Engineer: What is the target?

Analyst: TusA, a small sulfurtransferase from Pseudomonadota. The site is mostly helical, with a hydrophobic patch bordered by basic residues on one side and acidic ones on the other.

Engineer: The target sequence is: MNIDLEIDARGLLCPLPVLRMKKRMQALPAGAIVRLLADDPAAHVDVPHFCAEAGHDFIGARDSAFTVRKG

The starting antibody Fv is: VH: EVQLLESGGGLVQPGGSLRLSCAASGLTLSSYYMTWVRQAPGKGLEWVSGINPDGSFTYYADSVKGRFTISRDNSKNTLYLQMNSLRAEDTAVYYCAKDSRFEAYLEYWGQGTLVTVSS VL: DIQMTQSPSSLSASVGDRVTITCRSSQGIEDYLAWYQQKPEKAPQSLIYAASNLQSGVPSRFSGSGSGTDFTLTISNLQPEDFATYYCQQVYNRPYTFGGGTKVEIK

Folding the sequences together gives this model.
């Protein structure tokens, strides 16, 4: 899977990782693949909830990496 | 129409306890981050506590940590604040608010419930 | 904790005036700053999020600007319903601290 944008938000406390991703995703077309790096454990709650609210696909998480497809 | 209604405030002596409730209508609490904010009479606003949608993460201001506990009962669509070891400086109107987490502001506020701690 | 210094603490103004309220943070908060309006005996209401975005239903005479540490709320053509207390809040890091408030009173 090709990553169209990678955002390193490690060291930031939630909700900042998702807020940064949200801002950076605005310029991307639908279907773009975004990888967010975040180490706050609350990101495991934040990222799926953001995707549900914004209409994005939450693909999955592995370690500190979250993969989202822009809807 | 979204409404948040706080209750459970009242007069209590120092060292006492109260439990505040925030009943929601027009809003399904299990989808949202929620926050308590307080305002001492004639003073400014102070963030007190926050909780994520399933309750797995809770956060507290240092001034209340260890004394206050935020919780939620999503089946009753209600947010709670258990306040123990109350002090005079906890006297305030307490507001519950819906945290628009991904817009970074407090979107809906209740009308508040007054807690008075005095001997 | 991030300290939010709001000035002035109060001001007197007439209907039609242009007023400016400032908020300064003790460290950089990017644009994660919200403004609220509170009328006597009422809960606060959101005016502005992300430093400059007007909330739905807020009149265009309100505007916000700034990033980093220095932020401004401006009310042009002050109306009778604008006499209230205004608070800024940083939403960058916990605890999410508020400014001390600015009371706008009728002259």
């Amino acid at each position: 899977m090709n990553i169209d944008l990678e955002i390193d938000a490690r060291g930031l406390l939630c909700p900042l990782p998702v807020l940064r991703m949200k801002k950076r995703m605005q310029a991307l077309p639908a279907g773009a693949i975004v990888r967010l790096l975040a180490d706050d454990p609350a990101a495991h709650v934040d990222v799926p909830h953001f995707c549900a609210e914004a209409g994005h696909d939450f693909i999955g998480a592995r370690d500190s990496a979250f993969t989202v497809r822009k809807g | 129409e979204v409404q948040l209604l706080e209750s459970g405030g009242g007069l209590v002596q120092p060292g006492g306890s109260l439990r505040l409730s925030c009943a929601a209508s027009g809003l399904t609490l299990s989808s949202y981050y929620m926050t308590w904010v307080r305002q001492a009479p004639g003073k400014g606003l102070e963030w007190v506590s926050g909780i994520n949608p399933d309750g797995s993460f809770t956060y507290y201001a240092d001034s209340v940590k260890g004394r206050f506990t935020i919780s939620r009962d999503n089946s009753k669509n209600t947010l709670y604040l258990q306040m123990n070891s109350l002090r005079a400086e906890d006297t305030a109107v307490y507001y519950c608010a819906k945290d628009s987490r991904f817009e970074a502001y407090l979107e809906y506020w209740g009308q508040g419930t007054l807690v008075t701690v005095s001997s | 904790d991030i300290q939010m210094t709001q000035s002035p603490s109060s001001l007197s103004a007439s209907v039609g005036d242009r007023v400016t309220i400032t908020c300064r943070s003790s460290q950089g908060i990017e644009d994660y700053l919200a403004w609220y309006q509170q009328k006597p005996e009422k809960a606060p209401q959101s005016l502005i999020y992300a430093a400059s975005n007007l909330q739905s239903g807020v009149p265009s005479r309100f505007s916000g600007s700034g990033s980093g540490t220095d932020f401004t709320l401006t009310i042009s053509n002050l109306q009778p319903e604008d006499f209230a207390t205004y608070y800024c809040q940083q939403v960058y890091n916990r605890p999410y601290t508020f400014g001390g408030g600015t009371k706008v009173e009728i002259k």

How do they meet?

Analyst: H: and L: mark the heavy and light chains, each numbered sequentially; unprefixed residues are the target's. The light chain meets the Cys14 loop, Leu16, Leu19, Arg20 and Lys23. The heavy chain covers Pro15, Val18, Lys22 and the helix from Pro41 to Glu53. All structures and binding changes here are computational predictions, not observations.

Engineer: The first round is L:D31E, in CDR-L1, where the aspartate forms a salt bridge with Lys23. How does it fare?

Analyst: It outperforms the start in silico and becomes the parent sequence. Glutamate keeps the same bridge, and its extra methylene probably lets it reach the lysine more comfortably.

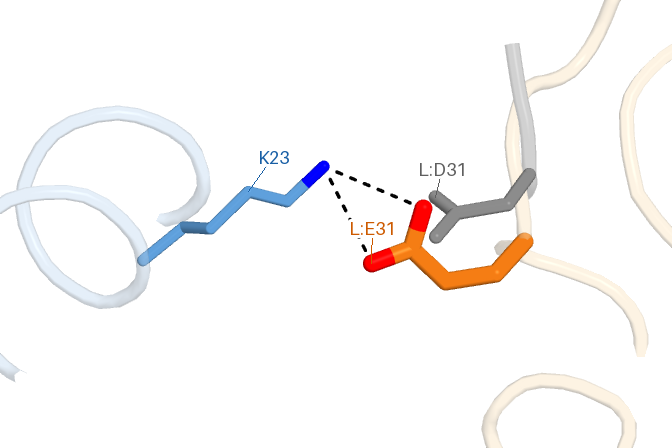
L:D31E beside Lys23, with the old side chain gray, the new one orange and target residues blue. These views use one predicted model apiece and draw its polar contacts as dashes; some don't hold up in repeat predictions, and the text doesn't count them.

Engineer: Next come H:D54V and H:R101V. H:Asp54 in CDR-H2 grazes Val45, while H:Arg101 in CDR-H3 lies against Pro15 and pairs with Asp46.

Analyst: The pair is level with the parent sequence and is not kept. H:Val54 rests on Val45, which H:Phe57 leaves, and H:Tyr33 settles against Asp46. H:Val101 retains Pro15 but cannot form the salt bridge, so either that bridge matters little or the new packing compensates.

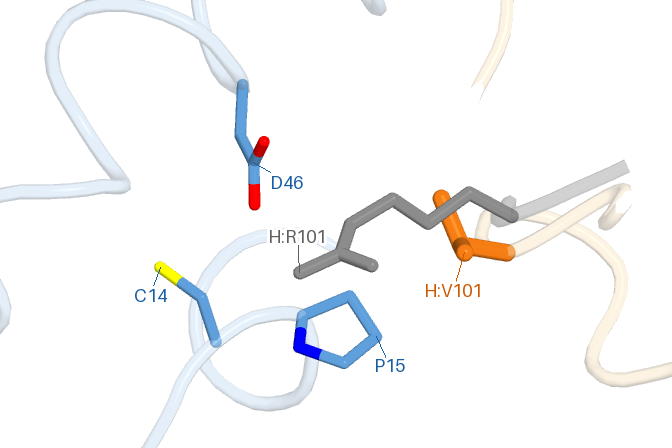
H:R101V with Cys14, Pro15 and Asp46.

Engineer: What about H:F57W? That CDR-H2 phenylalanine covers Pro41, Ala42 and Val45.

Analyst: It underperforms badly in silico. Tryptophan touches the same residues, so the contacts don't explain the drop. The larger ring may simply fit awkwardly.

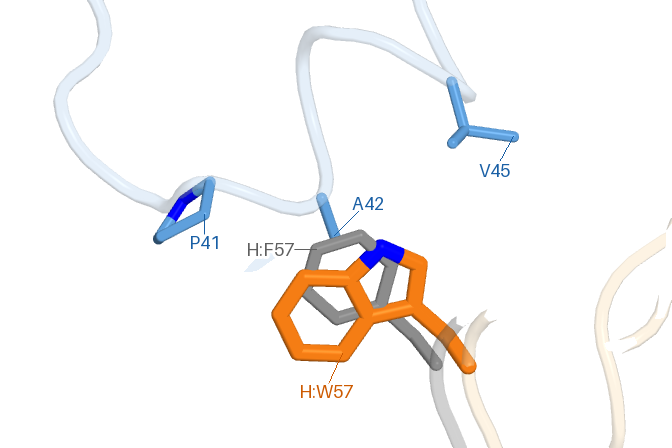
H:F57W with Pro41, Ala42 and Val45.

Engineer: Now L:E31I with L:R94Y. L:Glu31 pairs with Lys23, and L:Arg94 in CDR-L3 hydrogen-bonds to the Cys14 backbone.

Analyst: Together they underperform by a wide margin in silico. Isoleucine makes no lasting contact and tyrosine only brushes Cys14, though H:Tyr33 gains packing against Asp46. Losing the polar links is the likely cost, but the blame cannot be divided.

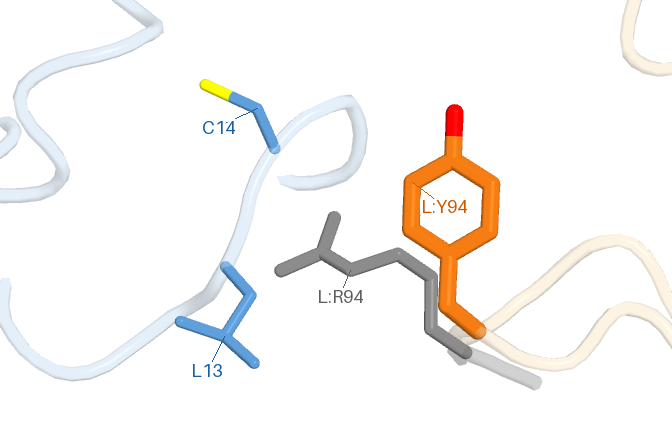
L:R94Y with Leu13 and Cys14.

Engineer: And H:Y32N with H:F57L? H:Tyr32 in CDR-H1 has no stable contact, and H:Phe57 spans Pro41, Ala42 and Val45.

Analyst: The predictions show a tie, so the parent sequence stays. Asparagine skims His49, and leucine holds only Ala42. A smaller hydrophobic residue seems tolerable at H:57, at least in this pairing.

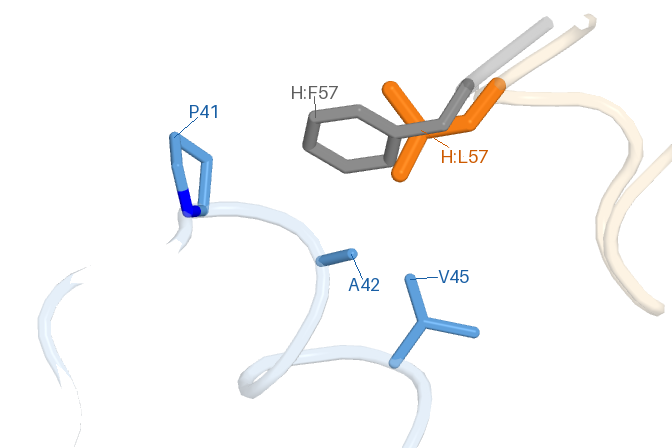
H:F57L with Pro41, Ala42 and Val45.

Engineer: This round combines H:R101H and H:L106F in CDR-H3. The arginine contacts Pro15 and bridges to Asp46; the leucine stays clear of the target.

Analyst: The combination outperforms the parent sequence in silico, and both replacements carry forward. Histidine stays against Pro15 and hydrogen-bonds to Asp46, while phenylalanine remains off the target. A compact polar ring may suit that spot, or H:Phe106 may steady the loop; this round cannot separate them.

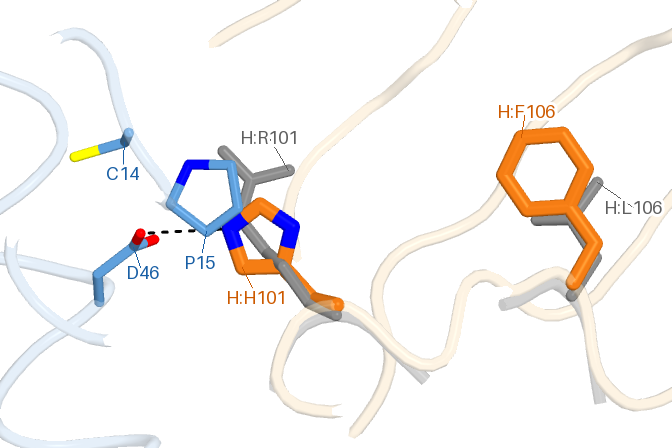
H:R101H and H:L106F with Cys14, Pro15 and Asp46.

Engineer: What happens with H:E103S? This CDR-H3 glutamate forms a salt bridge with Lys22.

Analyst: Little changes in silico, and it is not adopted. Serine hardly reaches Lys22, and a bridge that the parent sequence makes between L:Glu30 and Lys23 also goes. Both appear dispensable, perhaps because water competes well for these charges.

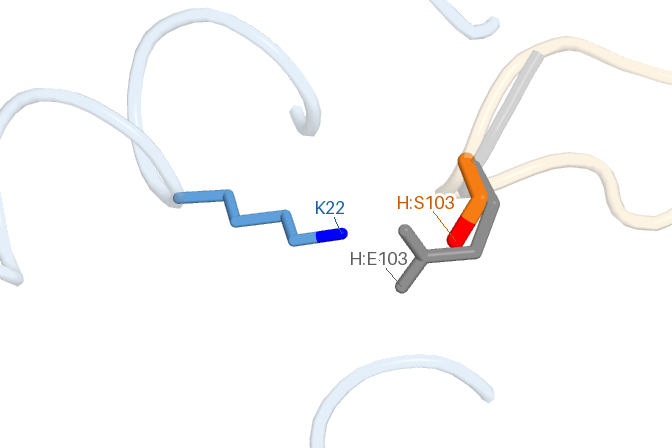
H:E103S beside Lys22.

Engineer: Its neighbor H:Ala104 has no persistent contact. How does H:A104L do?

Analyst: That replacement underperforms in silico. Leucine reaches Leu19, and the bridge from L:Glu30 to Lys23 is lost. Since the previous round shed that bridge harmlessly, crowding by the larger side chain is the likelier cause.

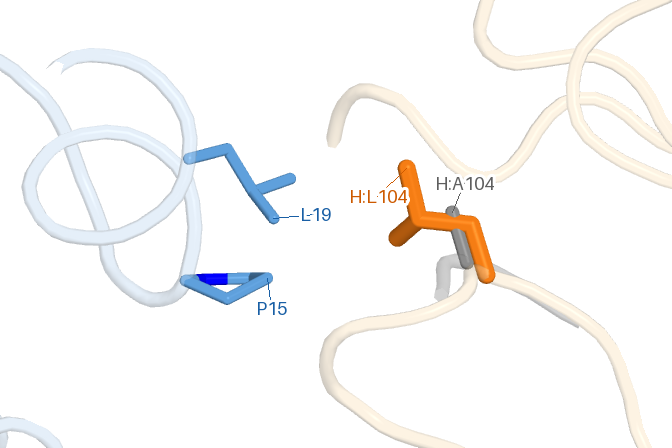
H:A104L with Pro15 and Leu19.

Engineer: Then L:Y92F, in CDR-L3, where tyrosine leans on Leu16?

Analyst: It matches the parent sequence in silico and is set aside. Phenylalanine keeps the Leu16 contact, suggesting the hydroxyl adds little. L:Glu30 again lets go of Lys23.

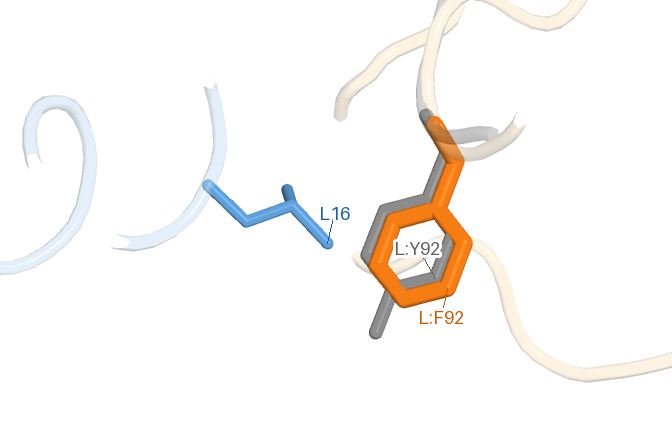
L:Y92F beside Leu16.

Engineer: Suppose H:S31R accompanies H:A104L. H:Ser31 in CDR-H1 makes a backbone hydrogen bond with His49, and the alanine is out of contact.

Analyst: In silico, this pair underperforms. Arginine preserves the backbone bond, and leucine meets Pro15 and Leu19. H:Phe102 gains Leu19 but loses its backbone bond with Lys22, while H:Pro53 leaves His49 and L:Glu30 leaves Lys23. The leucine was unfavorable alone, so it could account for this result.

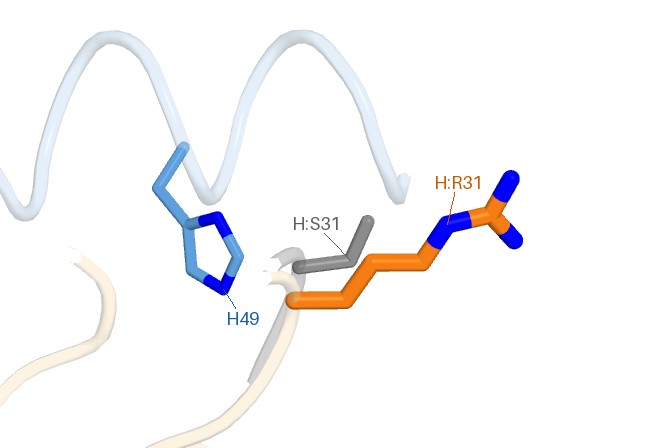
H:S31R beside His49.

Engineer: What of L:Y32D? This CDR-L1 tyrosine lies across Leu16 and Leu19.

Analyst: It underperforms heavily in silico. Aspartate bridges to Lys23 and the binder shifts: L:Tyr92 leaves Leu16 to pack and hydrogen-bond with Arg20, and L:Arg94 meets Leu13. A new charge pair apparently cannot repay the loss of aromatic cover on the leucines.

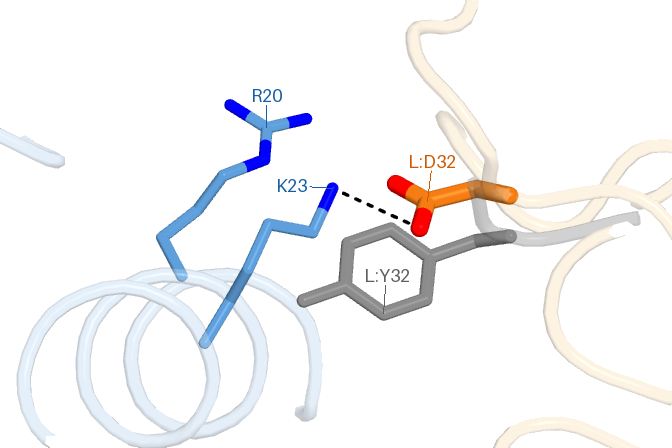
L:Y32D with Arg20 and Lys23, the old binder laid onto the new pose.

Engineer: How about H:S31N alone, where serine has that backbone bond with His49?

Analyst: The computed result is a draw, leaving the parent sequence in place. Asparagine only flanks His49, so the bond probably contributes little.

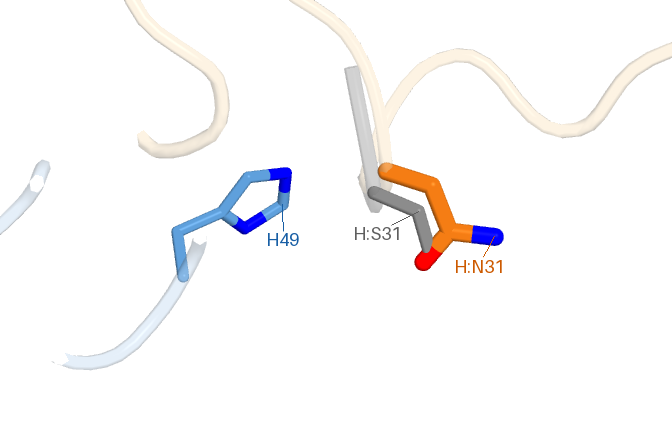
H:S31N beside His49.

Engineer: Next, H:E103V and L:R94L. The glutamate pairs with Lys22, and the arginine bonds to the Cys14 backbone.

Analyst: The design underperforms sharply in silico. Valine scarcely meets Lys22 and leucine falls out of contact; H:Phe102 gains Glu53, and L:Glu30 releases Lys23. Serine was tolerated at H:103, so suspicion falls on losing L:Arg94, though valine could bring its own penalty.

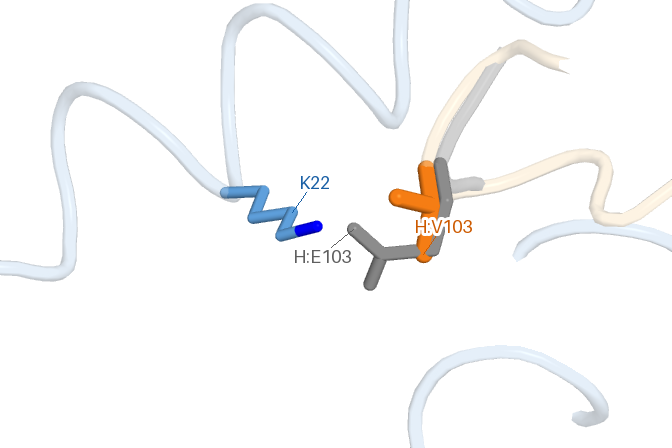
H:E103V beside Lys22.

Engineer: Consider H:P53S with H:F57R in CDR-H2. Proline rests against His49, and phenylalanine against Pro41, Ala42 and Val45.

Analyst: They underperform severely in silico. Serine hydrogen-bonds to His49, but arginine merely skirts Asp40, Pro41 and Ala42. H:Tyr33 gains packing with Asp46 and H:Asp54 with Val45, while H:His101 loses its Asp46 bond and L:Glu30 its Lys23 bridge. A charge may suit this nonpolar patch poorly, or removing proline may loosen the loop.

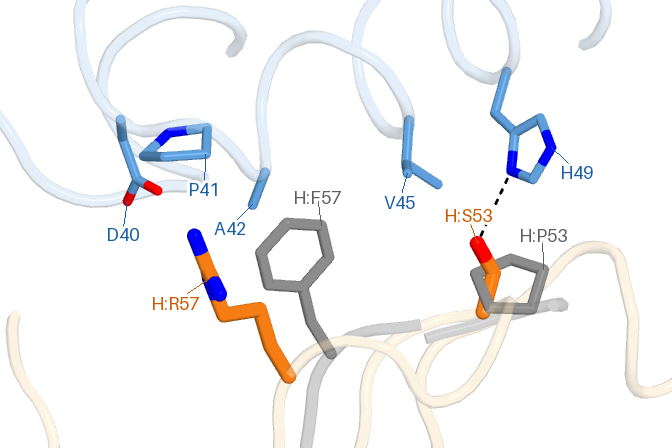
H:F57R and H:P53S with Asp40, Pro41, Ala42, Val45 and His49.

Engineer: And H:N52Y? That CDR-H2 asparagine makes only glancing contact with Val45.

Analyst: Tyrosine outperforms it in silico and joins the parent sequence. The ring lies along Ala42, Val45 and Asp46, and the residue also hydrogen-bonds to Asp46. It probably fills underused space while satisfying the carboxylate. The gain comes despite losing the bridge from L:Glu30 to Lys23.

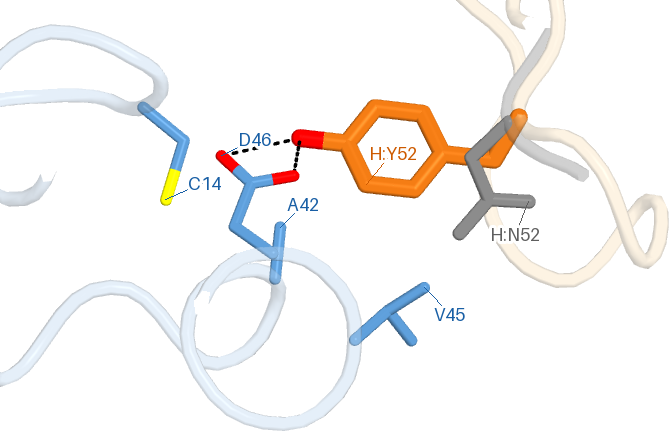
H:N52Y with Cys14, Ala42, Val45 and Asp46.

Engineer: Now H:F102H with L:E31W. H:Phe102 in CDR-H3 nestles among Pro15, Val18, Asp46, His49 and Phe50, with a backbone bond to Lys22. L:Glu31 pairs with Lys23.

Analyst: This combination greatly underperforms in silico. Histidine keeps Val18, Asp46, Phe50 and the backbone bond, adds Leu19 and hydrogen-bonds to Asp46 and Glu53, but leaves Pro15 and His49. H:Tyr52 loses its hold on Asp46, and H:His101 its hydrogen bond there. Tryptophan lies against Lys23 without pairing its charge. A polar ring in a largely hydrophobic hollow and the missing salt bridge are both plausible causes.

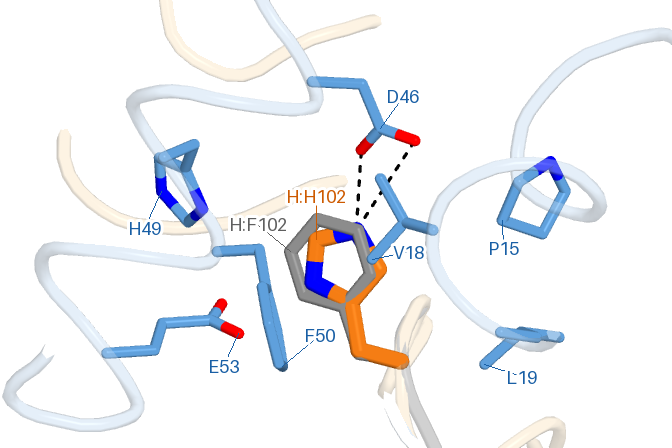
H:F102H with Pro15, Val18, Leu19, Asp46, His49, Phe50 and Glu53.

Engineer: What about H:Y33H with H:H101R? H:Tyr33 in CDR-H1 hydrogen-bonds to Asp46 and abuts His49. H:His101 touches Pro15 and also bonds to Asp46.

Analyst: The pair underperforms in silico. H:His33 keeps the Asp46 bond but loses His49, as does the H:Ser31 backbone, while H:Phe102 gains Glu53. Arginine retains Pro15 and restores the Asp46 salt bridge. Weaker cover of His49 may be responsible, or arginine may fit less well than histidine.

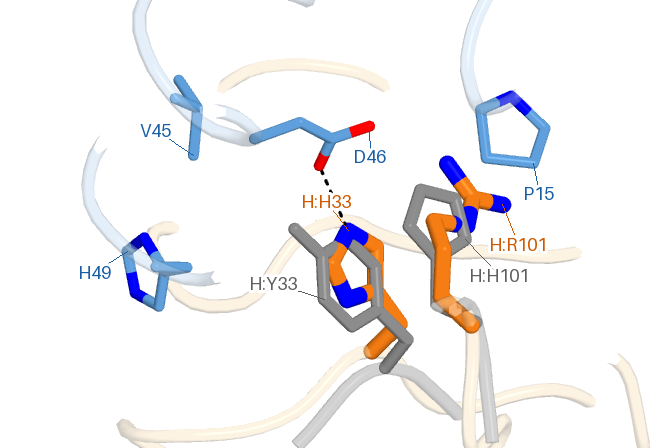
H:H101R and H:Y33H with Pro15, Val45, Asp46 and His49.

Engineer: Which design is best overall?

Analyst: The one carrying L:D31E, H:R101H, H:L106F and H:N52Y. It far outperforms the start in silico and its modelled interface is confident, though whether it really binds is unknown.

Its sequence is: VH: EVQLLESGGGLVQPGGSLRLSCAASGLTLSSYYMTWVRQAPGKGLEWVSGIYPDGSFTYYADSVKGRFTISRDNSKNTLYLQMNSLRAEDTAVYYCAKDSHFEAYFEYWGQGTLVTVSS VL: DIQMTQSPSSLSASVGDRVTITCRSSQGIEEYLAWYQQKPEKAPQSLIYAASNLQSGVPSRFSGSGSGTDFTLTISNLQPEDFATYYCQQVYNRPYTFGGGTKVEIK

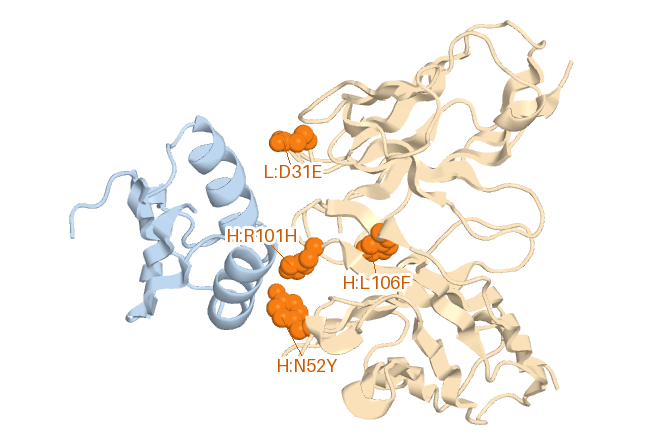
The final complex, with the target pale blue, the binder pale orange and side chains that differ from the start as orange spheres.

Engineer: So what does this target want from a binder?

Analyst: The predictions favor aromatic cover for its nonpolar surfaces: L:Tyr32 over Leu16 and Leu19, tyrosine or phenylalanine at L:92, and H:Phe57 by Pro41, Ala42 and Val45. H:Phe102 occupies the hollow by Val18 and Phe50, though its value is not tested alone.

Around Asp46, they favor rings that both pack and hydrogen-bond, most clearly H:Tyr52, with H:Tyr33 and H:His101 supported only by paired replacements. At the edges they favor glutamate at L:31 for Lys23 and, less certainly, L:Arg94 for the Cys14 backbone. The bridge from H:Glu103 to Lys22 looks optional.

They argue against leucine at H:104, tryptophan at H:57 and trading the L:32 ring for an acid. An added contact alone does not promise stronger predicted binding; the side chain also has to fit the space and preserve the packing around it.